Biochemist: The target is a RelE/ParE family toxin from a type II toxin-antitoxin system of the PVC group, and the binder is a nanobody. Residues are numbered sequentially along each chain.
Target sequence: MGLTFVRENANNTNARSVMAAVKVVMYKEDDESVPLLEWLDDVQPRKAIAKCIVLVDLLKQFGPDLHRPHADFLRDGIHELRTHYMSVQYRMLYFFHKQTAVITHGLIKPGKQVLPKEIDLAVQRKKKFEIAPKKHTHEE
Starting nanobody: EVQLVESGGGQVETGGSLRLSCQASGSSFDDMLFAWFRQRPGKEREFVATIEPDEDDTTYGSSVKGRFTISRDNAKSTVYLQMNSLKPEDTAVYYCYAVNVLGSSWGQGTQVTVSS

The two are predicted to dock like this:
């Protein structure tokens, strides 16, 4: 049932989600707060929230294979999920750790670039997560 | 859960055209993002096109941009992929994918074969 079963299902076209095997979790701070969830609570348009949730599902399905226009690489192991609504540009920053994508936080892009401070924050959270993954994991 | 059934696949010569259909059944068609993905022989799956709910914004993979057009007909609960200027490299199983806040679903796929 173990490795042999997994290999047999990998050859089946219907096993795409199993082969992707990318888990998506949210970064959790030392104080147990979950920055992504707090940010989503503040996003006003319900359609913008819905589009962000759809991006999380796309990340689950495609993992590292998710590219523009829905995702892109920034720097230092930090990637962005990308969407817009009514000319507002929404981003959720994430990184990979083994078979898991970890979303550090969301933001509204104020201009043509994600501000360096937001990327630095994601890098800081990545470092904290890598030291103590279980402590900094929130699962939905 | 929404169920998706693709149709319109088949065999076509290089330079030809096909239109794929994805019939959705169940609720929530209007609030779903739809996409087409494909899996070429021996390759990993790849993104082809998306169409957003409500605003009909579309996006395309680089290998199909300019040749393929995704569209939707909310009245018929159907998503289309118009494939023009087909190449042998477009030979693949094409999958319809739908997602909203309630969840996601894949179709069973439809085979497209482009002969030289």
């Amino acid at each position: 049932m173990g490795l042999t079963f997994v290999r047999e299902n990998a050859n089946n076209t219907n096993a795409r989600s199993v082969m992707a095997a990318v888990k998506v979790v949210m970064y959790k701070e030392d104080d147990e707060s979950v920055p992504l969830l707090e940010w989503l609570d503040d996003v006003q348009p319900r359609k913008a929230i819905a589009k962000c949730i759809v991006l999380v599902d796309l990340l689950k399905q495609f993992g590292p294979d998710l590219h523009r226009p829905h995702a892109d690489f920034l720097r230092d192991g930090i990637h962005e999920l990308r969407t817009h609504y009514m000319s507002v540009q929404y981003r959720m920053l994430y990184f990979f750790h083994k078979q898991t994508a970890v979303i550090t936080h969301g933001l509204i892009k104020p201009g043509k670039q994600v501000l360096p401070k937001e990327i630095d924050l994601a890098v800081q959270r990545k470092k904290k997560f890598e030291i103590a993954p279980k402590k900094h994991t929130h699962e939905e | 859960e929404v169920q998706l059934v693709e149709s319109g696949g088949g065999q076509v010569e290089t330079g030809g055209s096909l239109r794929l259909s994805c019939q959705a059944s169940g609720s929530s068609f209007d609030d779903m993002l739809f996409a087409w993905f494909r899996q070429r022989p021996g390759k990993e799956r790849e993104f082809v096109a998306t169409i957003e709910p409500d605003e009909d914004d579309t996006t395309y993979g680089s290998s199909v941009k300019g040749r393929f057009t995704i569209s939707r007909d909310n009245a018929k609960s159907t998503v289309y992929l118009q494939m023009n200027s087909l190449k042998p490299e477009d030979t693949a199983v094409y999958y319809c994918y739908a997602v909203n806040v309630l969840g996601s679903s894949w179709g069973q796929g439809t085979q497209v074969t482009v002969s030289s």
Nobody has measured binding here: the structures and the outcomes alike come from a structure prediction model. The starting nanobody is the first reference. Estimate whether T50H, D57H and T59L, three CDR2 substitutions made together, improve, impair or maintain binding.

Structural biologist: They likely impair it, by a plain margin in the predictions, so the reference stays. The model can't settle on a way to dock either the reference or this mutant, so there are no contacts to explain the loss. The mutant trades an acid and two small polar residues for two histidines and a greasy leucine, but which of them hurts is unknown.

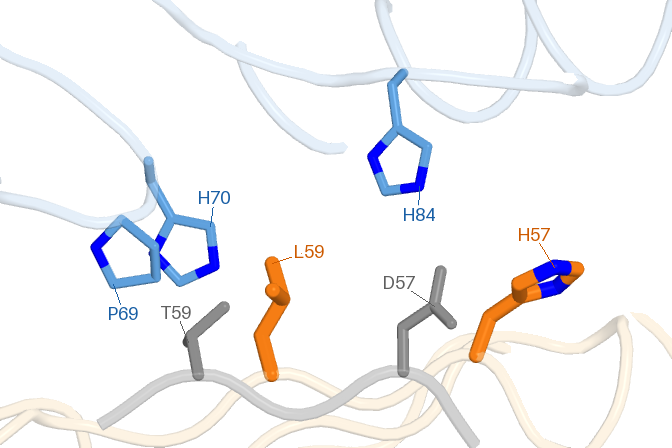
Close-up of T59L and D57H, with the old side chains in gray, the new ones in orange and the target's P69, H70 and H84 in blue. In every panel, a dashed line is a polar contact in that particular model; the text goes by what most predictions agree on, which may be fewer bonds.

Biochemist: Staying in CDR2, would you kindly tell me whether the E52Q, D54Q and E55Y mutant is a gain or a loss for binding, in your view?

Structural biologist: Seemingly a loss, again a plain one by prediction, and the starting nanobody remains the reference. There is still no trustworthy docked arrangement on either side of the comparison. All three substitutions remove a negative charge, and the target is rich in lysine, so a lost charge attraction at one or more of these positions is a plausible reason, no more.

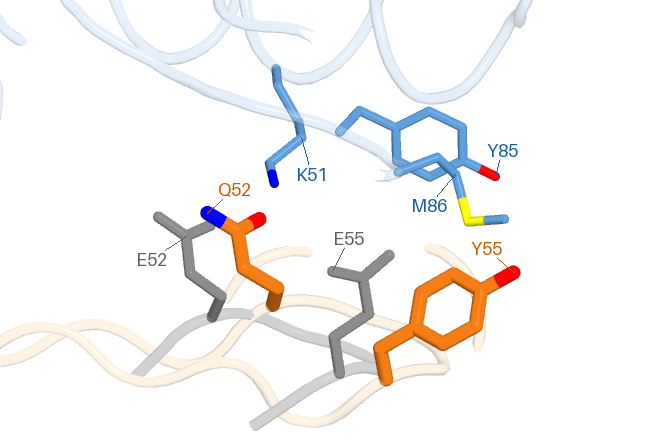
Close-up of E55Y and E52Q, with the target's K51, Y85 and M86 drawn.

Biochemist: Suppose M32Y and F34M in CDR1 and L102G in CDR3 were present. Would this binder become a poorer binder of the target?

Structural biologist: No, about as good as before, as far as the model can tell. It isn't carried forward. None of Y32, M34 or G102 holds a steady contact with the target, which fits a flat result: side chains that don't reach the target have little direct say in binding.

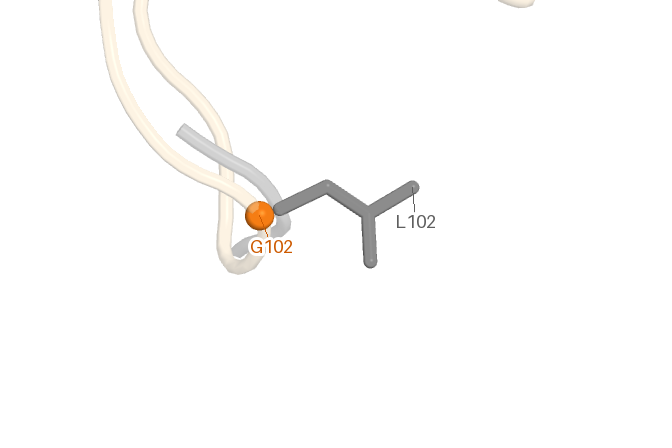
Close-up of L102G, where no target residue is close enough to be drawn.

Biochemist: Say whether L33I in CDR1, together with T50V and E55Y in CDR2, raises binding.

Structural biologist: It doesn't; it is predicted to lower it, plainly, and the reference is unchanged. Neither version docks reliably, so the contacts can't say why. L33I and T50V are modest changes in shape or polarity, while E55Y swaps an acid for a large aromatic ring. That makes E55Y the most drastic of the three, though not proven to be the cause.

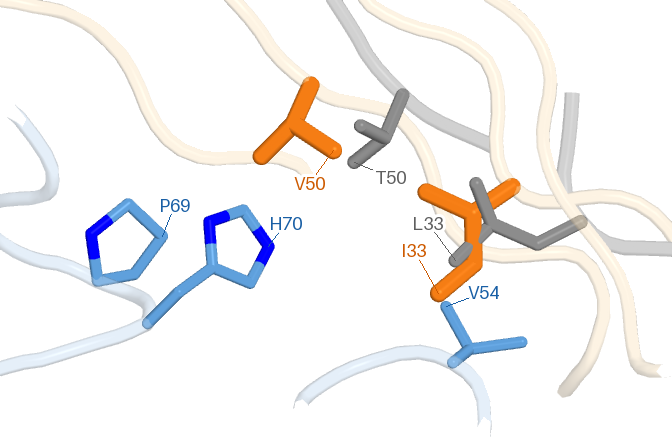
Close-up of L33I and T50V, with the target's V54, P69 and H70 drawn.

Biochemist: Does the set L33Y in CDR1, E52D in CDR2 and V99G in CDR3 strengthen how the binder holds onto the target?

Structural biologist: Yes, it strengthens binding, and by a large predicted margin. This mutant becomes the reference, and its docked arrangement is one the model trusts. Y33 lies against the target's V54 and hydrogen-bonds to its H70. D52 forms a salt bridge with the target's K51. G99 only grazes V54. Tyrosine probably helps by offering both a ring and a hydroxyl, but the three came together, so none can claim the credit alone.

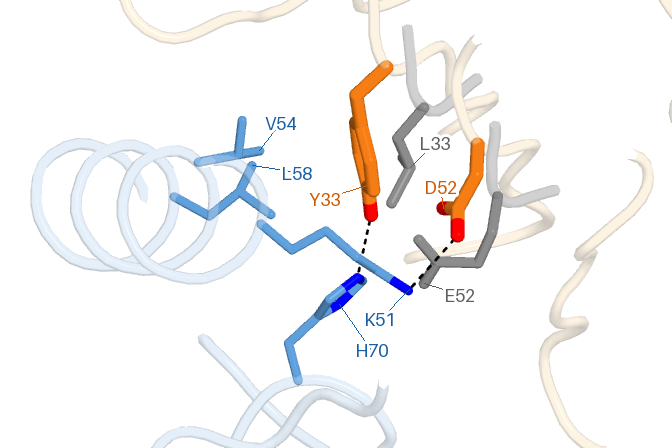
Close-up of L33Y and E52D, with the target's K51, V54, L58 and H70 drawn.

Biochemist: With those three now in place, does adding F34I in CDR1 plus D56G and D57I in CDR2 undermine what the reference already does well against the target?

Structural biologist: No, it builds on it: the computed gain is clear, though smaller than the last, and all three substitutions are carried forward. In the old reference D57 hydrogen-bonds to the target's H84; I57 instead packs against that histidine. Positions 34 and 56 have no steady contact before or after. The binder also shifts, and its E55 now hydrogen-bonds to the backbone of the target's M86 and packs on that residue. That new E55 anchor may outweigh the lost D57 bond.

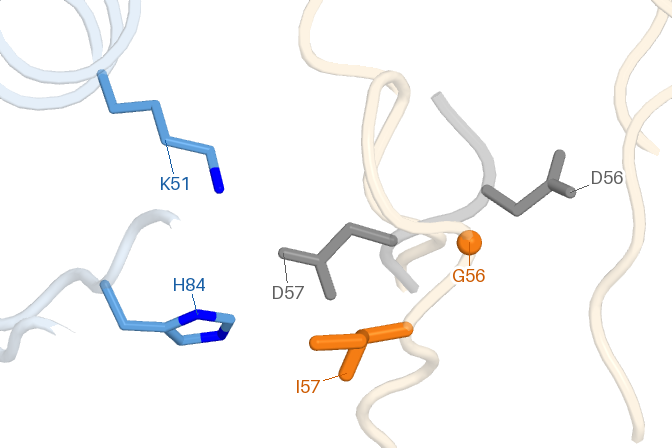
Close-up of D57I and D56G, with the target's K51 and H84 drawn.

Biochemist: Next come D31E in CDR1 and G99I and S104N in CDR3. Estimate whether they improve, impair or maintain binding.

Structural biologist: They likely impair it, severely according to the model, so the reference holds. D31 has a salt bridge with the target's K47; E31, one carbon longer, has no steady contact. I99 packs on the target's V54 and D57, where G99 hardly touched anything. N104 keeps the bond to the target's D57 but loses the one to Q61. The binder shifts, and E55 leaves M86 for Y85. Perhaps the bulk at 99 displaces the loop, but the trio can't be separated.

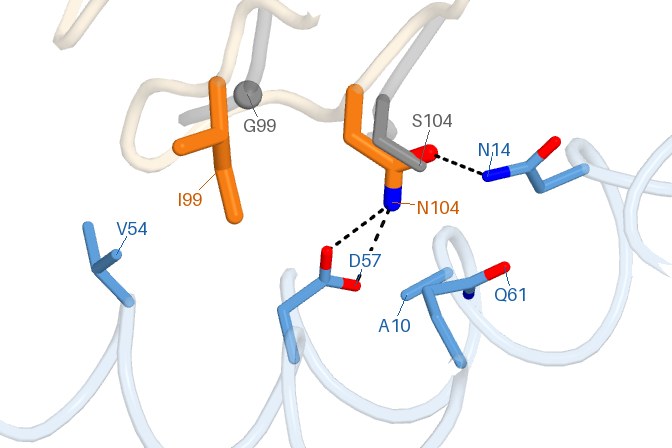
Close-up of S104N and G99I, with the old binder laid onto the new pose and the target's A10, N14, V54, D57 and Q61 drawn.

Biochemist: Would you kindly tell me whether the mutant with Y33T in CDR1, E55S in CDR2 and G99L in CDR3 is a gain or a loss for binding, in your view?

Structural biologist: Seemingly a loss, and a heavy one in the predictions; the reference stands. The model no longer finds a dependable docking. At stake were Y33's contacts with the target's V54 and H70, and E55's with M86. Threonine has no ring and serine no charge, so neither is likely to replace what it removes, while G99L adds bulk as well.

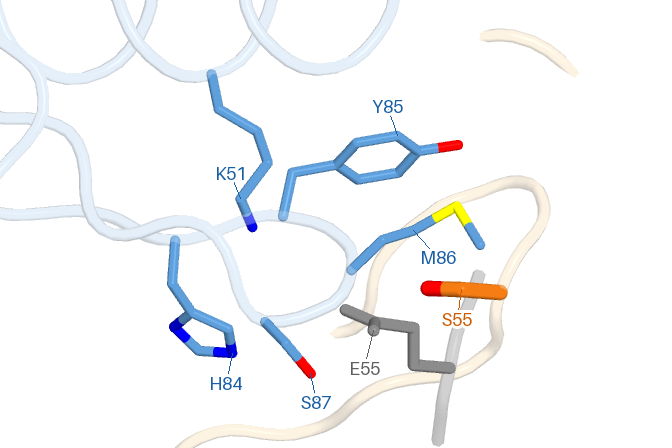
Close-up of E55S, with the target's K51, H84, Y85, M86 and S87 drawn.

Biochemist: Suppose E55T in CDR2 were present with G99Q and S104A in CDR3. Would this binder become a poorer binder of the target?

Structural biologist: Yes, a poorer one by a wide predicted margin, and nothing is carried forward. The docking becomes unreliable. In the reference, S104 hydrogen-bonds to the target's D57 and Q61, and alanine has no hydroxyl to do so. E55T also gives up the acid that reaches M86. Those losses are the likeliest reason, though G99Q may contribute.

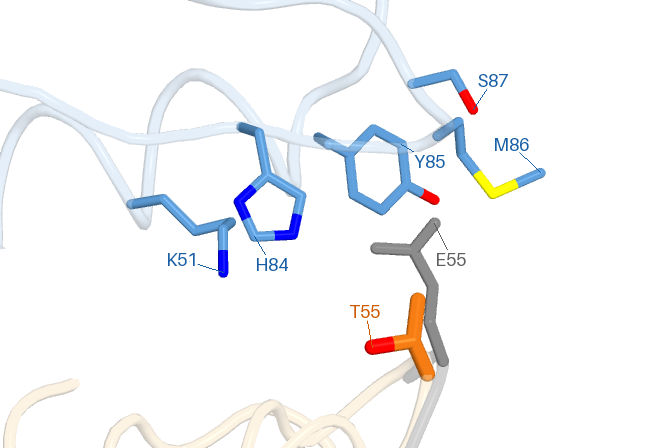
Close-up of E55T, with the target's K51, H84, Y85, M86 and S87 drawn.

Biochemist: Say whether Y33L in CDR1, D54E in CDR2 and Y97I in CDR3 raise binding.

Structural biologist: They don't; they are predicted to lower it drastically, and the reference is kept. In the reference, Y97 packs on the target's V54 and L58 and hydrogen-bonds to D57, while D54 pairs with K47 and touches Y85. Leucine and isoleucine stay greasy but lack tyrosine's ring and hydroxyl, which probably matters here. No confident docking survives to show what E54 does.

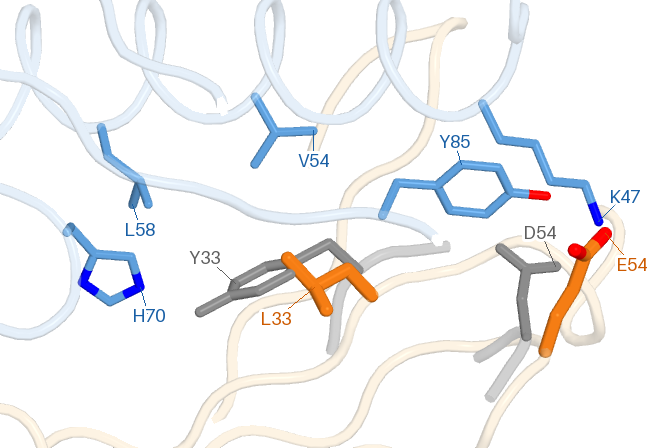
Close-up of Y33L and D54E, with the mutant laid onto the earlier design's pose and the target's K47, V54, L58, H70 and Y85 drawn.

Biochemist: Does combining D52V and D54G in CDR2 with Y97R in CDR3 strengthen how the binder holds onto the target?

Structural biologist: No, binding gets much weaker in the model's estimate, and the reference is untouched. D52 and D54 make salt bridges with the target's K51 and K47 respectively. Valine and glycine carry no charge, so both pairings must go, and that is a likely cause. Y97R also discards an aromatic ring. The mutant has no docking worth reading in detail.

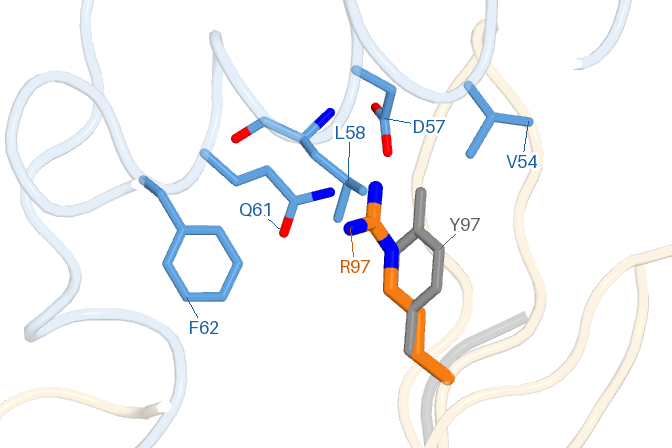
Close-up of Y97R, with the mutant laid onto the earlier design's pose and the target's V54, D57, L58, Q61 and F62 drawn.

Biochemist: Does the mutant with D54I in CDR2 and Y97W and N100L in CDR3 undermine what the reference already does well against the target?

Structural biologist: Yes, it undermines it badly, by prediction, so the reference remains. This one is instructive because much of the packing survives. I54 still touches the target's K47 and Y85, and W97 still covers V54 and L58. What disappears is the salt bridge to K47 and the hydrogen bond to D57, suggesting that packing alone isn't enough. The binder also shifts, and framework residues E44 and R45 lose their packing on the target's D65 and F62.

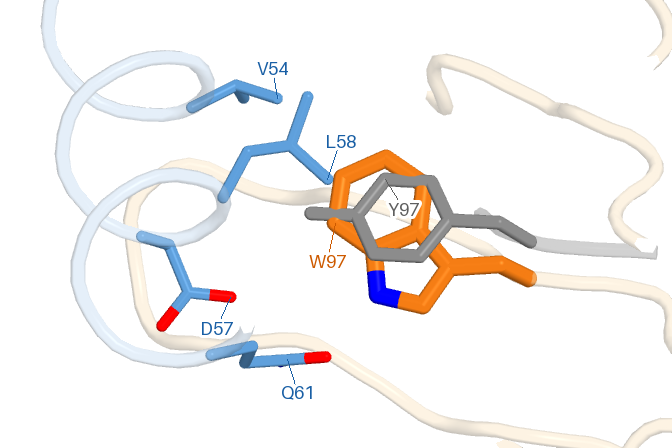
Close-up of Y97W, with the target's V54, D57, L58 and Q61 drawn.

Biochemist: Estimate whether Y33H in CDR1 with D52K and D54E in CDR2 improves, impairs or maintains binding.

Structural biologist: It likely impairs it, with a large computed drop; the reference is retained. D52K puts a positive charge where an acid had paired with the target's K51, so repulsion is a reasonable suspicion. Y33H and D54E change two more contact positions, and without a trusted docking their shares can't be told apart.

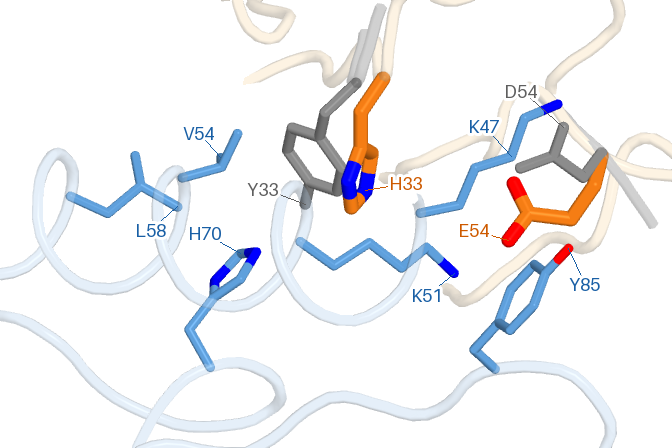
Close-up of Y33H and D54E, with the mutant laid onto the earlier design's pose and the target's K47, K51, V54, L58, H70 and Y85 drawn.

Biochemist: Would you kindly tell me whether the D54G, Y97L and N100S mutant, with one change in CDR2 and two in CDR3, is a gain or a loss for binding, in your view?

Structural biologist: Seemingly a loss, again a large one on the model's reckoning, and the reference doesn't change. G54 and L97 only graze the target residues that D54 and Y97 held firmly, and the K47 salt bridge and D57 hydrogen bond are gone. S100 makes slight contacts, much as N100 did. The shifted binder gains some packing, including Y33 on the target's K51, but E55 loses its bond to M86. Smaller side chains at 54 and 97 probably leave too little to hold on with.

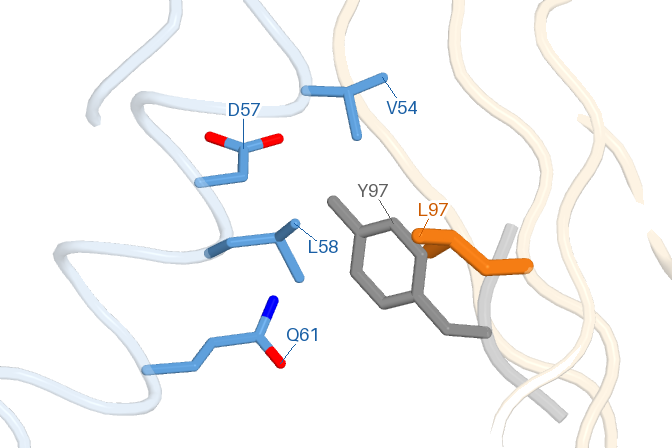
Close-up of Y97L, with the target's V54, D57, L58 and Q61 drawn.

Biochemist: Suppose Y33L in CDR1 were present with D52E and I57D in CDR2. Would this binder become a poorer binder of the target?

Structural biologist: Yes, a far poorer one, the predictions say, and the reference survives. E52 keeps the salt bridge to the target's K51, and D57 regains a hydrogen bond to H84. But L33 has no steady contact, and E55 loses its hold on M86 as the binder shifts. Losing tyrosine's ring and hydroxyl at 33 is a likely part of the reason.

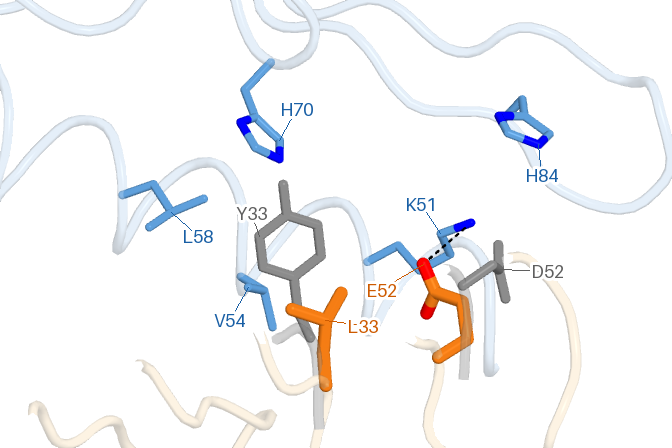
Close-up of Y33L and D52E, with the target's K51, V54, L58, H70 and H84 drawn.

Biochemist: Say whether D54Y and E55Y in CDR2, with S104Y in CDR3, raise binding.

Structural biologist: They don't; they are expected to lower it greatly. Two acids that reach the target's K47 and M86 become bulky neutral rings, and the small S104, bonded to D57 and Q61, becomes large. Lost charge and added bulk could each be to blame, and the model offers no reliable docking to choose between them.

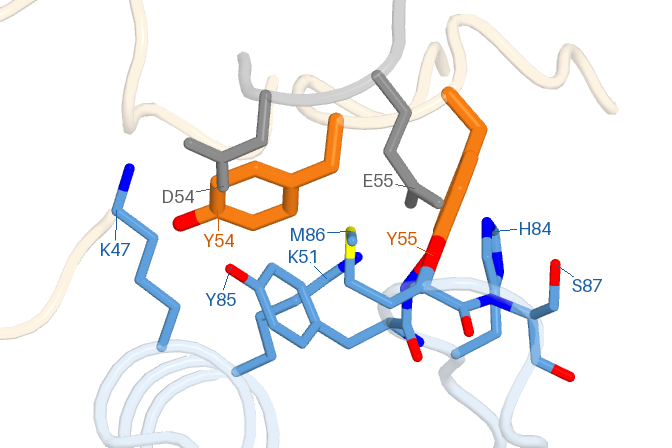
Close-up of E55Y and D54Y, with the target's K47, K51, H84, Y85, M86 and S87 drawn.

Biochemist: Which design finishes as the best, then?

Structural biologist: The reference that carries L33Y, F34I, E52D, D56G, D57I and V99G, predicted to be far better than the starting nanobody.
Final nanobody: EVQLVESGGGQVETGGSLRLSCQASGSSFDDMYIAWFRQRPGKEREFVATIDPDEGITTYGSSVKGRFTISRDNAKSTVYLQMNSLKPEDTAVYYCYAGNVLGSSWGQGTQVTVSS

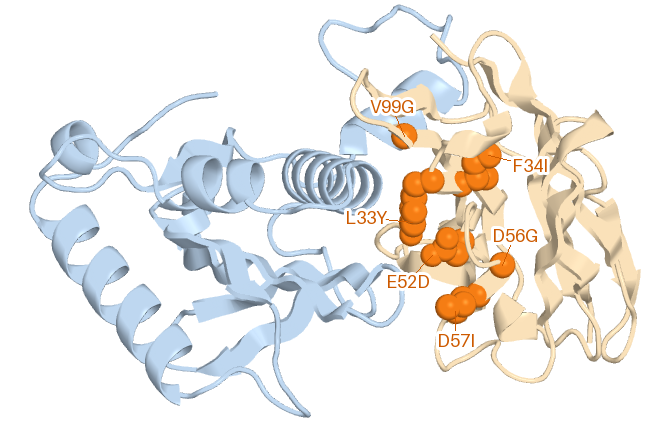
The whole final complex, with the target in pale blue, the binder in pale orange and the side chains that differ from the start shown as orange spheres.

Biochemist: What does this target want from a binder?

Structural biologist: The predictions favor acids facing its lysines: D31 and D54 toward K47, and D52 toward K51. Glutamate at 52 can keep its salt bridge, but glutamate at 31 loses its own. Neutral replacements at 52 and 54, and lysine at 52, appear only in losing mutants.

They also favor tyrosine at 33 and 97, where a ring meets V54 and a hydroxyl can hydrogen-bond. Every replacement tried at either position sits in a losing set, even tryptophan at 97, which keeps the packing. E55 suits M86, and serine, threonine and tyrosine there all coincide with losses. S104 should stay small and able to hydrogen-bond to D57 and Q61.

At 57, isoleucine against H84 looks preferable to aspartate, and glycine at 99 looks safer than anything larger. Around these loops, the binder's framework residues F37, R45, F47 and W106 pack on target residues such as M19, F62, P69 and H70, so a shift of the whole binder can cost contacts far from the substitution. Because substitutions always came in threes, each of these preferences is a lead to test singly, not a settled rule.